# Reading a minibinder's interface with a GreA/GreB domain protein

The target is a transcription elongation factor GreA/GreB C-terminal domain-containing protein from Endozoicomonas.

Target sequence: MNKNQIQEALVTAMEQQWHSALNAANQAHKTASDSENKPEHQYDTLALEAAYLAHGQSERVLELEQNLLKARKLIMKEYSVDDPIGLCALAVLQDAKKHEEYFFISPVGGGMQLSIAGKTITVINPDAPVSRKLIGSYLGDEIELPTGHWQEIIALY

Starting minibinder, 65 residues: SYEVLRLFLESMREFMKVLIKQIIAAIENGDDEKAIELLKFLIEALEVDAKRLKNYLERIEEERQ

Predicted complex (target, then binder):
């Protein structure tokens, strides 16, 4: 398993998110700053709401940029069979019906799903309920997910 | 990036301008309840913006060591 592909996919997905947010923020700012028609500004509450929205969207872009920089700087720890699961681990879980789930534990991008080589990888932050069950566990352990379903950790990278 | 910082500062300037104009208008109209409400909003907005800029500056300084 090539974890560089995971980091590359994560960064790409976050770059798309950042670009979309930046475009929305720029558009909202143009709308809020278009004050050339003064008779239309007699409704001061509309002007305040538009400016507030635009500023809020610029704040979101700033936050997304911080997280994107963190994703680019991720150090992909290599996990061995004796290592406890932690940050930047890719864990493969299998239920009794042989369905496999791929989890990547990351400080940023939680909730994203990445498609790599036909597999869907679910990015989870360290505080997520699934992460709390995984962190500290070992390859071969059986764990009870928050849903009550038992799964075995069949691979760790 | 400085592009994102510039956008943040420009939107901050526009928002603060509009809000402060409304505070002054409320004072001039004798609408004390409105003036107090908007002043509280301004205080909260300034605190949030200061925290955002402080976090941004700390990140830049850490990257430079």
């Amino acid at each position: 398993m090539n974890k560089n592909q995971i980091q590359e996919a994560l960064v790409t997905a976050m770059e798309q998110q950042w670009h979309s947010a930046l475009n929305a923020a720029n558009q909202a700012h143009k709308t809020a700053s278009d004050s050339e028609n003064k008779p239309e500004h007699q409704y001061d509450t509309l002007a305040l709401e538009a400016a507030y929205l635009a500023h809020g969207q610029s704040e979101r872009v700033l936050e997304l940029e911080q997280n994107l920089l963190k994703a680019r700087k991720l150090i992909m720890k290599e996990y061995s069979v004796d290592d406890p699961i932690g940050l930047c681990a890719l864990a493969v879980l299998q239920d009794a019906k042989k369905h496999e789930e791929y989890f990547f534990i990351s400080p940023v991008g939680g909730g994203m799903q990445l498609s790599i080589a036909g597999k869907t990888i679910t990015v989870i932050n360290p505080d997520a309920p699934v992460s709390r069950k995984l962190i500290g566990s070992y390859l071969g352990d059986e764990i009870e997910l928050p849903t009550g379903h038992w799964q075995e950790i069949i691979a760790l990278y | 990036s400085y592009e994102v910082l510039r956008l943040f500062l420009e939107s901050m300037r526009e928002f603060m301008k509009v809000l402060i104009k409304q505070i002054i208008a409320a004072i001039e109209n004798g609408d004390d309840e409105k003036a107090i409400e908007l002043l509280k909003f301004l205080i909260e907005a300034l605190e949030v913006d200061a925290k955002r800029l402080k976090n941004y500056l700390e990140r830049i300084e850490e990257e430079r060591q």

The site is mostly helical. It takes in target residues from W18 to S33, a patch around Y43 and the loop residue D44, and a long stretch from A47 to K73. The binder's first helix lies across these regions, while its second meets the target between Y52 and K73.

All structures and effects on binding described here are computed, not measured. Each trial mutates the best design so far and is compared with it, and mutations carry forward only where stated. Mutations always refer to the binder, and target residues are identified as such.

## Contacts along the target's helices

Trial 1: How does E3D/R59N affect the starting design?

Result: Predicted affinity is about the same. Binder D3 loses a marginal contact with target L22. On the second helix, R59 rests against target Q66 but sits near the like charge of K70. N59 removes that repulsion and most of the packing, changes that may offset each other.

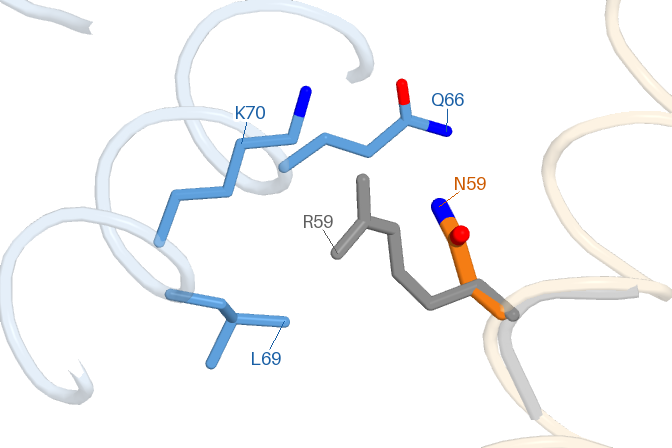
R59N is shown with the old side chain in gray, the new one in orange, and target Q66, L69 and K70 in blue. Here and below, any dashes link polar atoms that lie close in one sampled model; some don't hold up in repeat predictions, and the text doesn't count them.

Trial 2: What happens with L7E/E10K/V48I?

Result: Computed binding goes down sharply. Binder L7 lies against target A25, N26, H29 and S58, whereas E10 and V48 only graze the target. The mutant cannot be placed reliably, so its contacts are unknown. Putting a charge into leucine's packed position is a plausible cause.

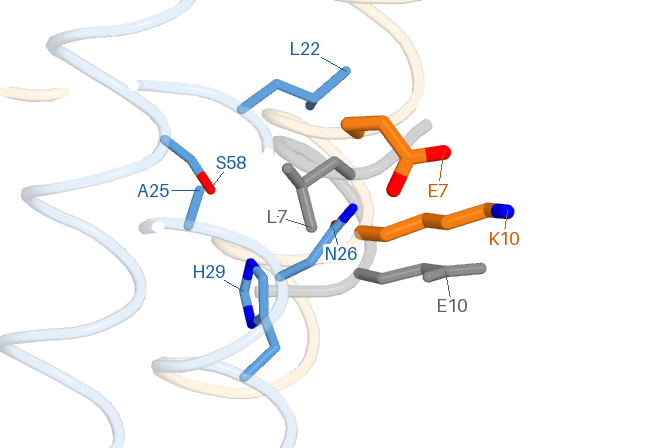
L7E and E10K are shown with target L22, A25, N26, H29 and S58.

Trial 3: Where does L7A/E14Q rank?

Result: It ranks lower. Binder A7 hardly reaches the surface that leucine covers. Q14 gains hydrogen bonds to target H29, S33 and the backbone of A32, so the packing lost at position 7 may outweigh the gain at 14.

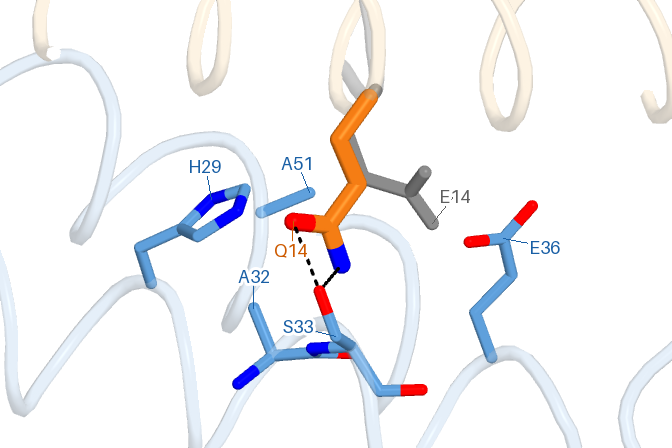
E14Q is shown with target H29, A32 and S33.

Trial 4: What does F8V/V18H do?

Result: Computed binding holds roughly steady. Binder V8 keeps contact with target S58 and L62 but gives up H55 and E59. H18 meets target A47 and L48, as valine does. An aromatic ring at position 8 seems dispensable in this setting.

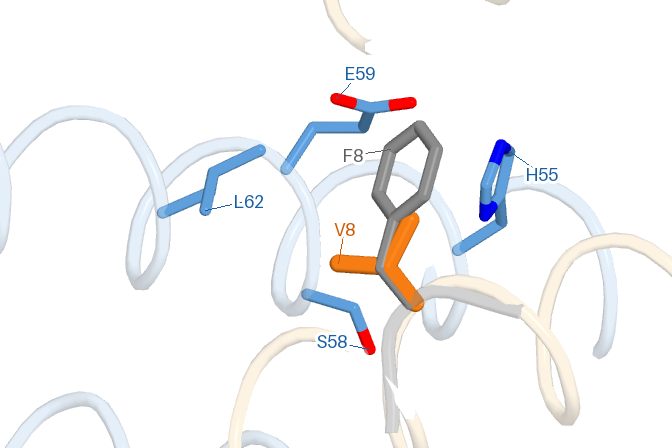
F8V is shown with target H55, S58, E59 and L62.

Trial 5: How does L7N/F15I/R59T fare?

Result: Predicted affinity decreases greatly. Binder N7 hydrogen-bonds to target N26 and S58 and touches L22, but leaves A25 and H29. I15 no longer reaches target L48, while T59 still meets target Q66. The new polar bonds may be poor compensation for lost nonpolar packing.

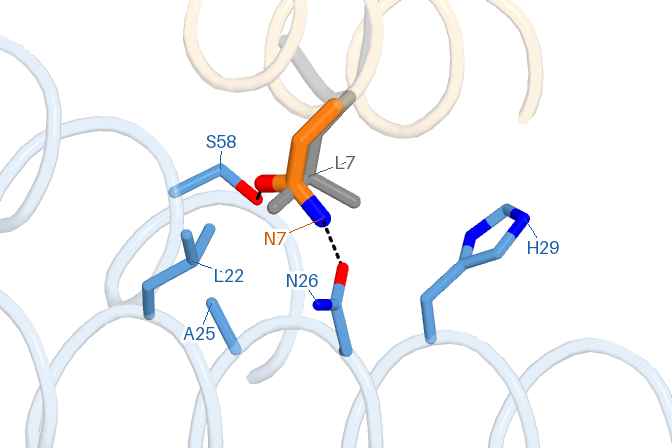
L7N is shown with target L22, A25, N26, H29 and S58.

Trial 6: What follows from V4S/E14H?

Result: The pair is predicted to strengthen binding and is carried forward. Where binder E14 makes only glancing contact, H14 settles against target H29, A32, S33, E36 and A51 and hydrogen-bonds to the A32 backbone. Its ring may fill this space better while removing a negative charge near target E36.

Binder S4 trades valine's packing for hydrogen bonds to target W18 and E65, although binder S1 loses its own bonds to E65. Either mutation could supply the gain.

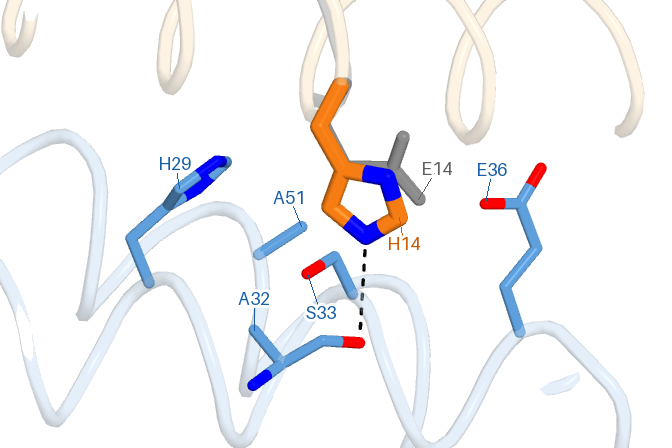
E14H is shown with target H29, A32, S33, E36 and A51.

## The surface around target H29 and H55, and its flanks

Trial 7: What is the effect of L7Y/L19S/D49E/E63P?

Result: The design ranks far lower. No dependable bound structure emerges, so any explanation is tentative. Tyrosine may crowd position 7, serine may forfeit binder L19's contact with target L48, and glutamate may disturb binder D49's hydrogen bond to target H55. Proline could also fray the end of the second helix.

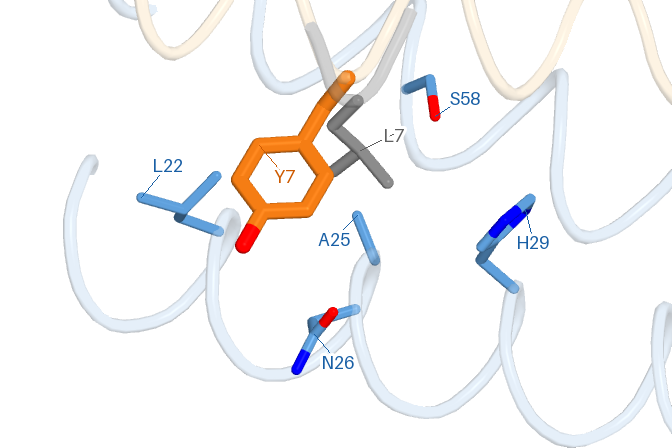
L7Y is shown with target L22, A25, N26, H29 and S58.

Trial 8: How does the design respond to L7I/S11L/F15W/K17E?

Result: This set is predicted to weaken binding. Binder I7 remains packed, but L11 cannot make serine's hydrogen bonds to target H55 and S58. W15 loses contact with target L48 and H55, and E17 turns a salt bridge with target E36 into a pairing of like charges. Any of these could contribute.

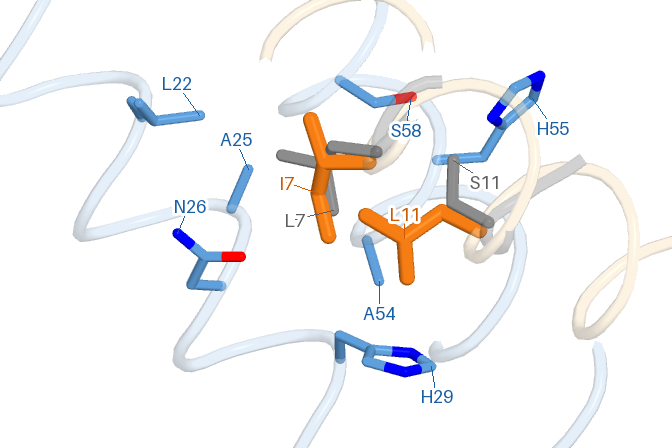
L7I and S11L are shown with target A25, H29, H55 and S58.

Trial 9: Where does K21R/R52K rank?

Result: Its rank is essentially unchanged. Both mutations preserve positive charge. Binder R21 gains a salt bridge with target E36, to no evident benefit, and K52 only brushes target E59, as R52 does in the best design so far.

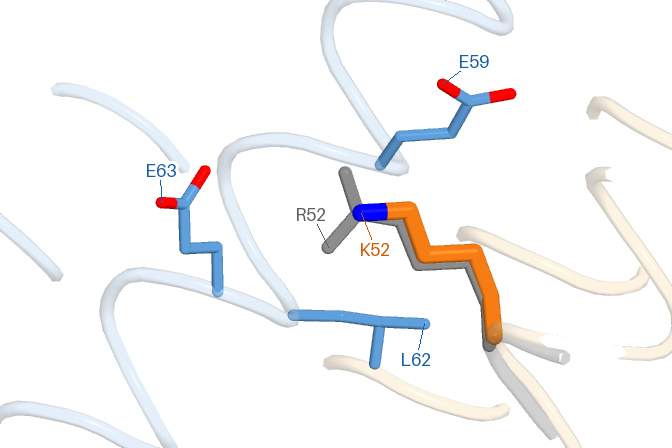
R52K is shown with target E59, L62 and E63.

Trial 10: What does K34L/R59K do?

Result: Predicted affinity hardly moves. Binder L34 picks up contact with target Y43, while K59 loses arginine's salt bridge to target E65 and most of its packing. Binder N29 and Y56 gain hydrogen bonds to target Y43 and E65, respectively, so gains and losses may balance.

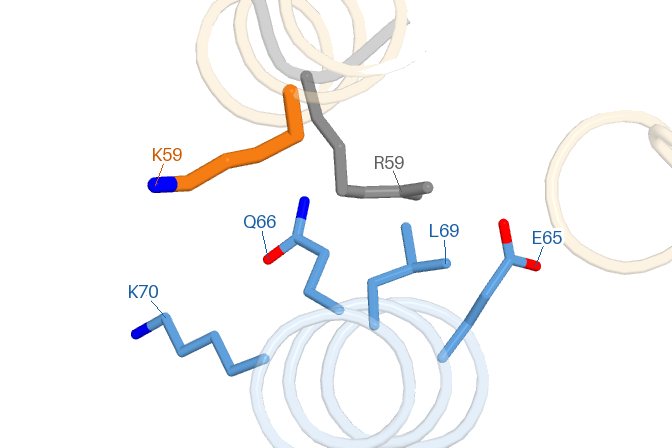
R59K is shown with target E65, Q66, L69 and K70.

Trial 11: How does S4K/S11T compare?

Result: Computed binding goes down. Binder K4 lies against target W18, L22 and V61 but lacks serine's hydrogen bonds, and nearby binder E3 and L7 lose packing. T11 retains the bonds to target H55 and S58, making the long, charged lysine the likelier cause.

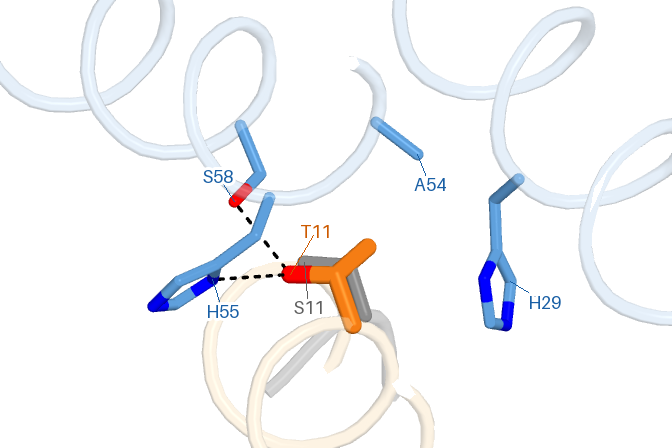
S11T is shown with target H29, A54, H55 and S58.

Trial 12: What happens with F8Y/E10K/S11T/R59M?

Result: Predicted affinity increases, and all four mutations are kept. Binder T11 preserves the hydroxyl that bonds to target H55 and S58 and, with its extra methyl group, adds packing against A54 and S58. Binder Y8 and K10 touch the same residues as their predecessors.

On the second helix, M59 stays against target Q66 and L69 but loses the salt bridge to E65, which now hydrogen-bonds to binder Y56. Threonine's snugger fit may help, though its effect is not isolated.

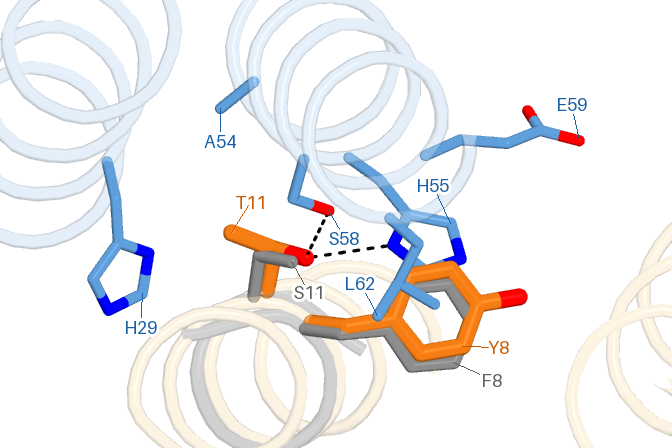
S11T and F8Y are shown with target H29, A54, H55, S58, E59 and L62.

## The edge around target Y43 and D44

Trial 13: How does Q22H/A25E/F41W fare?

Result: It ranks about level with the best design so far. Binder H22 keeps glutamine's hydrogen bond to the target D44 backbone. W41 adds contact with target L48, but E25 brings a negative charge near target D44, perhaps cancelling any benefit.

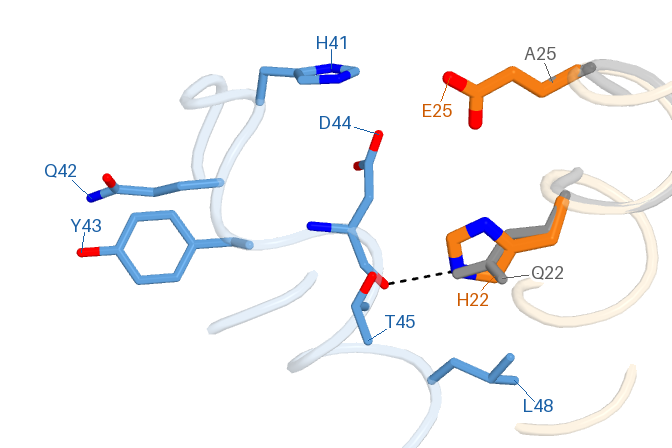
Q22H and A25E are shown with target Y43, D44 and L48.

Trial 14: What follows from M16L/Q22H/E37R?

Result: Computed binding stays much the same. Binder positions 16 and 37 have no lasting contact with the target before or after mutation. H22 again bonds to the target D44 backbone, and peripheral contacts with target Q42 and Y43 disappear at little apparent cost.

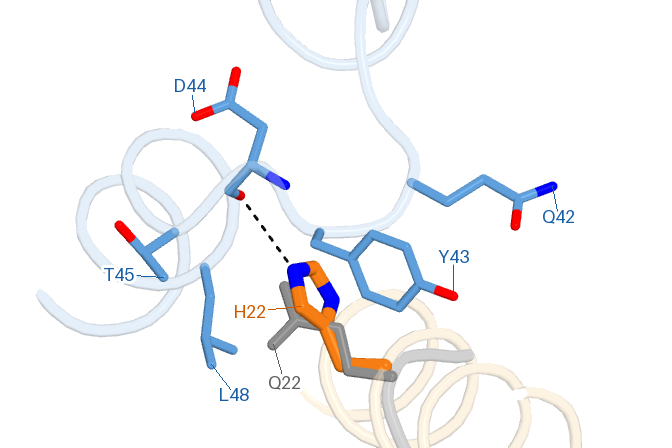
Q22H is shown with target Q42, Y43, D44 and L48.

Trial 15: What is the effect of Q22Y/N29S?

Result: There is no clear change in predicted affinity. Binder Y22 also bonds to the target D44 backbone, while S29 hydrogen-bonds to target Y43 where asparagine reaches Q42. This edge seems to accept several kinds of hydrogen-bonding side chain.

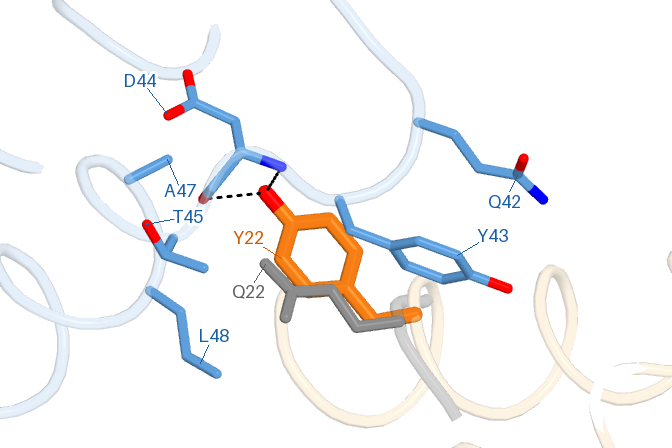
Q22Y is shown with target Q42, Y43, D44 and L48.

Trial 16: Where does N29R/F41G rank?

Result: It ranks about the same. Binder R29 loses the hydrogen bond to target Q42, and G41 gives up phenylalanine's packing against target Y52. Contacts with target Y43 also fall away, while binder E63 gains one with target L69. The contacts do not explain why so much loss is tolerated.

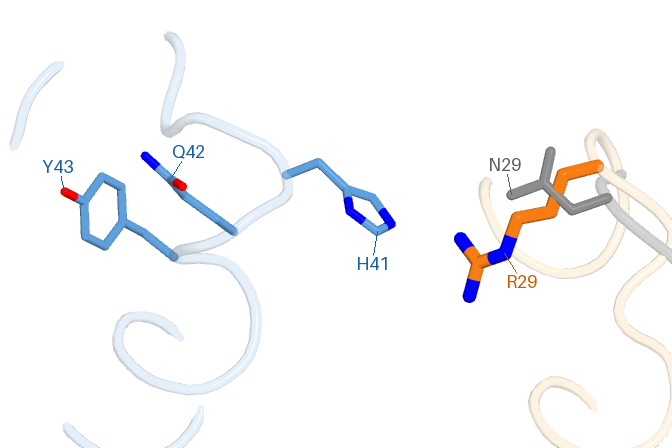
N29R is shown with target H41, Q42 and Y43.

## The face of the binder's first helix

Trial 17: What does T11S/V18K do?

Result: The pair is predicted to diminish binding. Binder S11 keeps its hydrogen bonds but loses packing against target A54 and S58. K18 reaches target E36 yet puts a charged residue beside nonpolar A47 and L48, and binder H14 loses its bond to the target A32 backbone. Either mutation may be responsible.

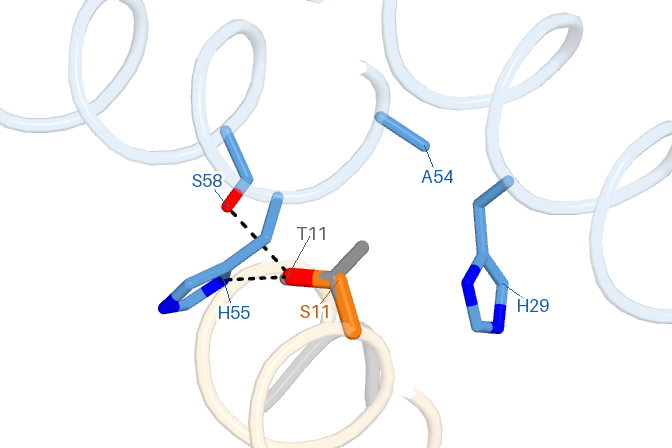
T11S is shown with target H29, A54, H55 and S58.

Trial 18: How does L7V/Q22H/A50E compare?

Result: Computed binding goes up, and all three mutations carry forward. Binder V7 keeps contact with target A25 and N26, leaves H29 and S58, and gains L22. H22 hydrogen-bonds to the backbones of target Y43 and D44, while E50 makes no consistent contact. Binder S1 also regains its bonds to target E65.

Q22H appears in two earlier neutral trials, which suggests a role for valine or for the combination, without settling the credit.

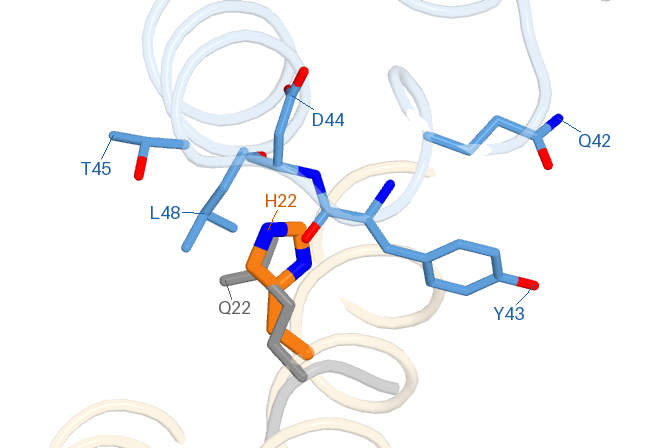
Q22H is shown with target Y43, D44, T45 and L48.

Trial 19: What happens with K10L/K21E/E33D/E44D?

Result: Predicted affinity remains similar. Binder L10 rests against target H29 as lysine does, so that contact seems not to need a charge. E21 loses contact with target Y43, and binder V7 with target L22. Binder positions 33 and 44 stay out of steady contact.

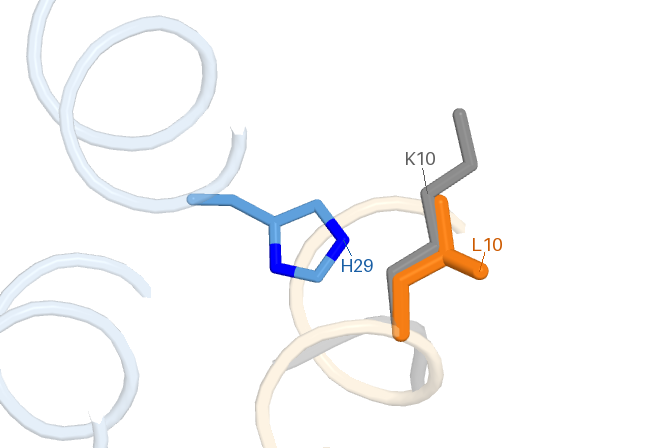
K10L is shown with target H29.

## The whole interface

The best design overall comes from trial 18 and ranks far higher than the start. It carries V4S/L7V/F8Y/E10K/S11T/E14H/Q22H/A50E/R59M.

Final sequence: SYESLRVYLKTMRHFMKVLIKHIIAAIENGDDEKAIELLKFLIEALEVDEKRLKNYLEMIEEERQ

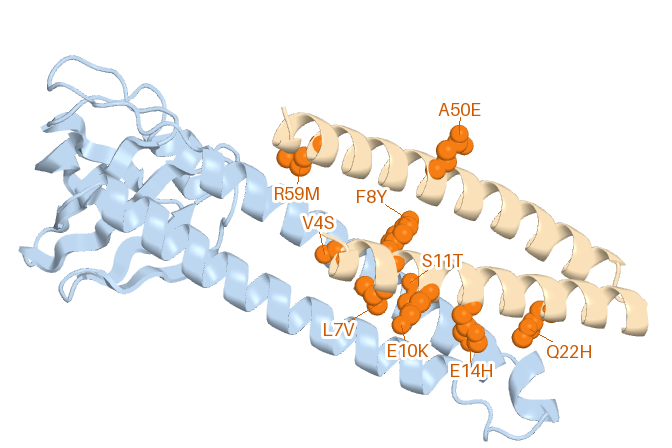
The final complex shows the target in pale blue and the binder in pale orange, with side chains that differ from the start as orange spheres.

Because every trial combines mutations, preferences at single positions are inferences. The predictions favor an interface carried mainly by the binder's first helix. Position 7 suits a moderately sized nonpolar residue, valine or leucine, against target A25 and N26. Position 11 suits a small hydroxyl-bearing residue, probably threonine above serine, that bonds to target H55 and S58.

Around these, the predictions favor serine at 4 beside target W18 and E65, histidine at 14 against target H29, A32 and S33, and phenylalanine at 15 across target L48, A51, Y52 and H55. Binder V18 and L19 cover target L48, and position 22 suits a side chain that can bond to the target D44 backbone. Binder positions 8, 10, 21, 29, 41 and 59 appear more permissive.

The changes to avoid are those found in lower-ranking designs that also alter this fit: glutamate, asparagine, alanine or tyrosine at 7, leucine at 11, isoleucine or tryptophan at 15, lysine at 4 or 18, and an acidic residue at 17 near target E36. Overall, the predictions favor hydrogen bonds that accompany close packing in the middle of the site over those made at its expense.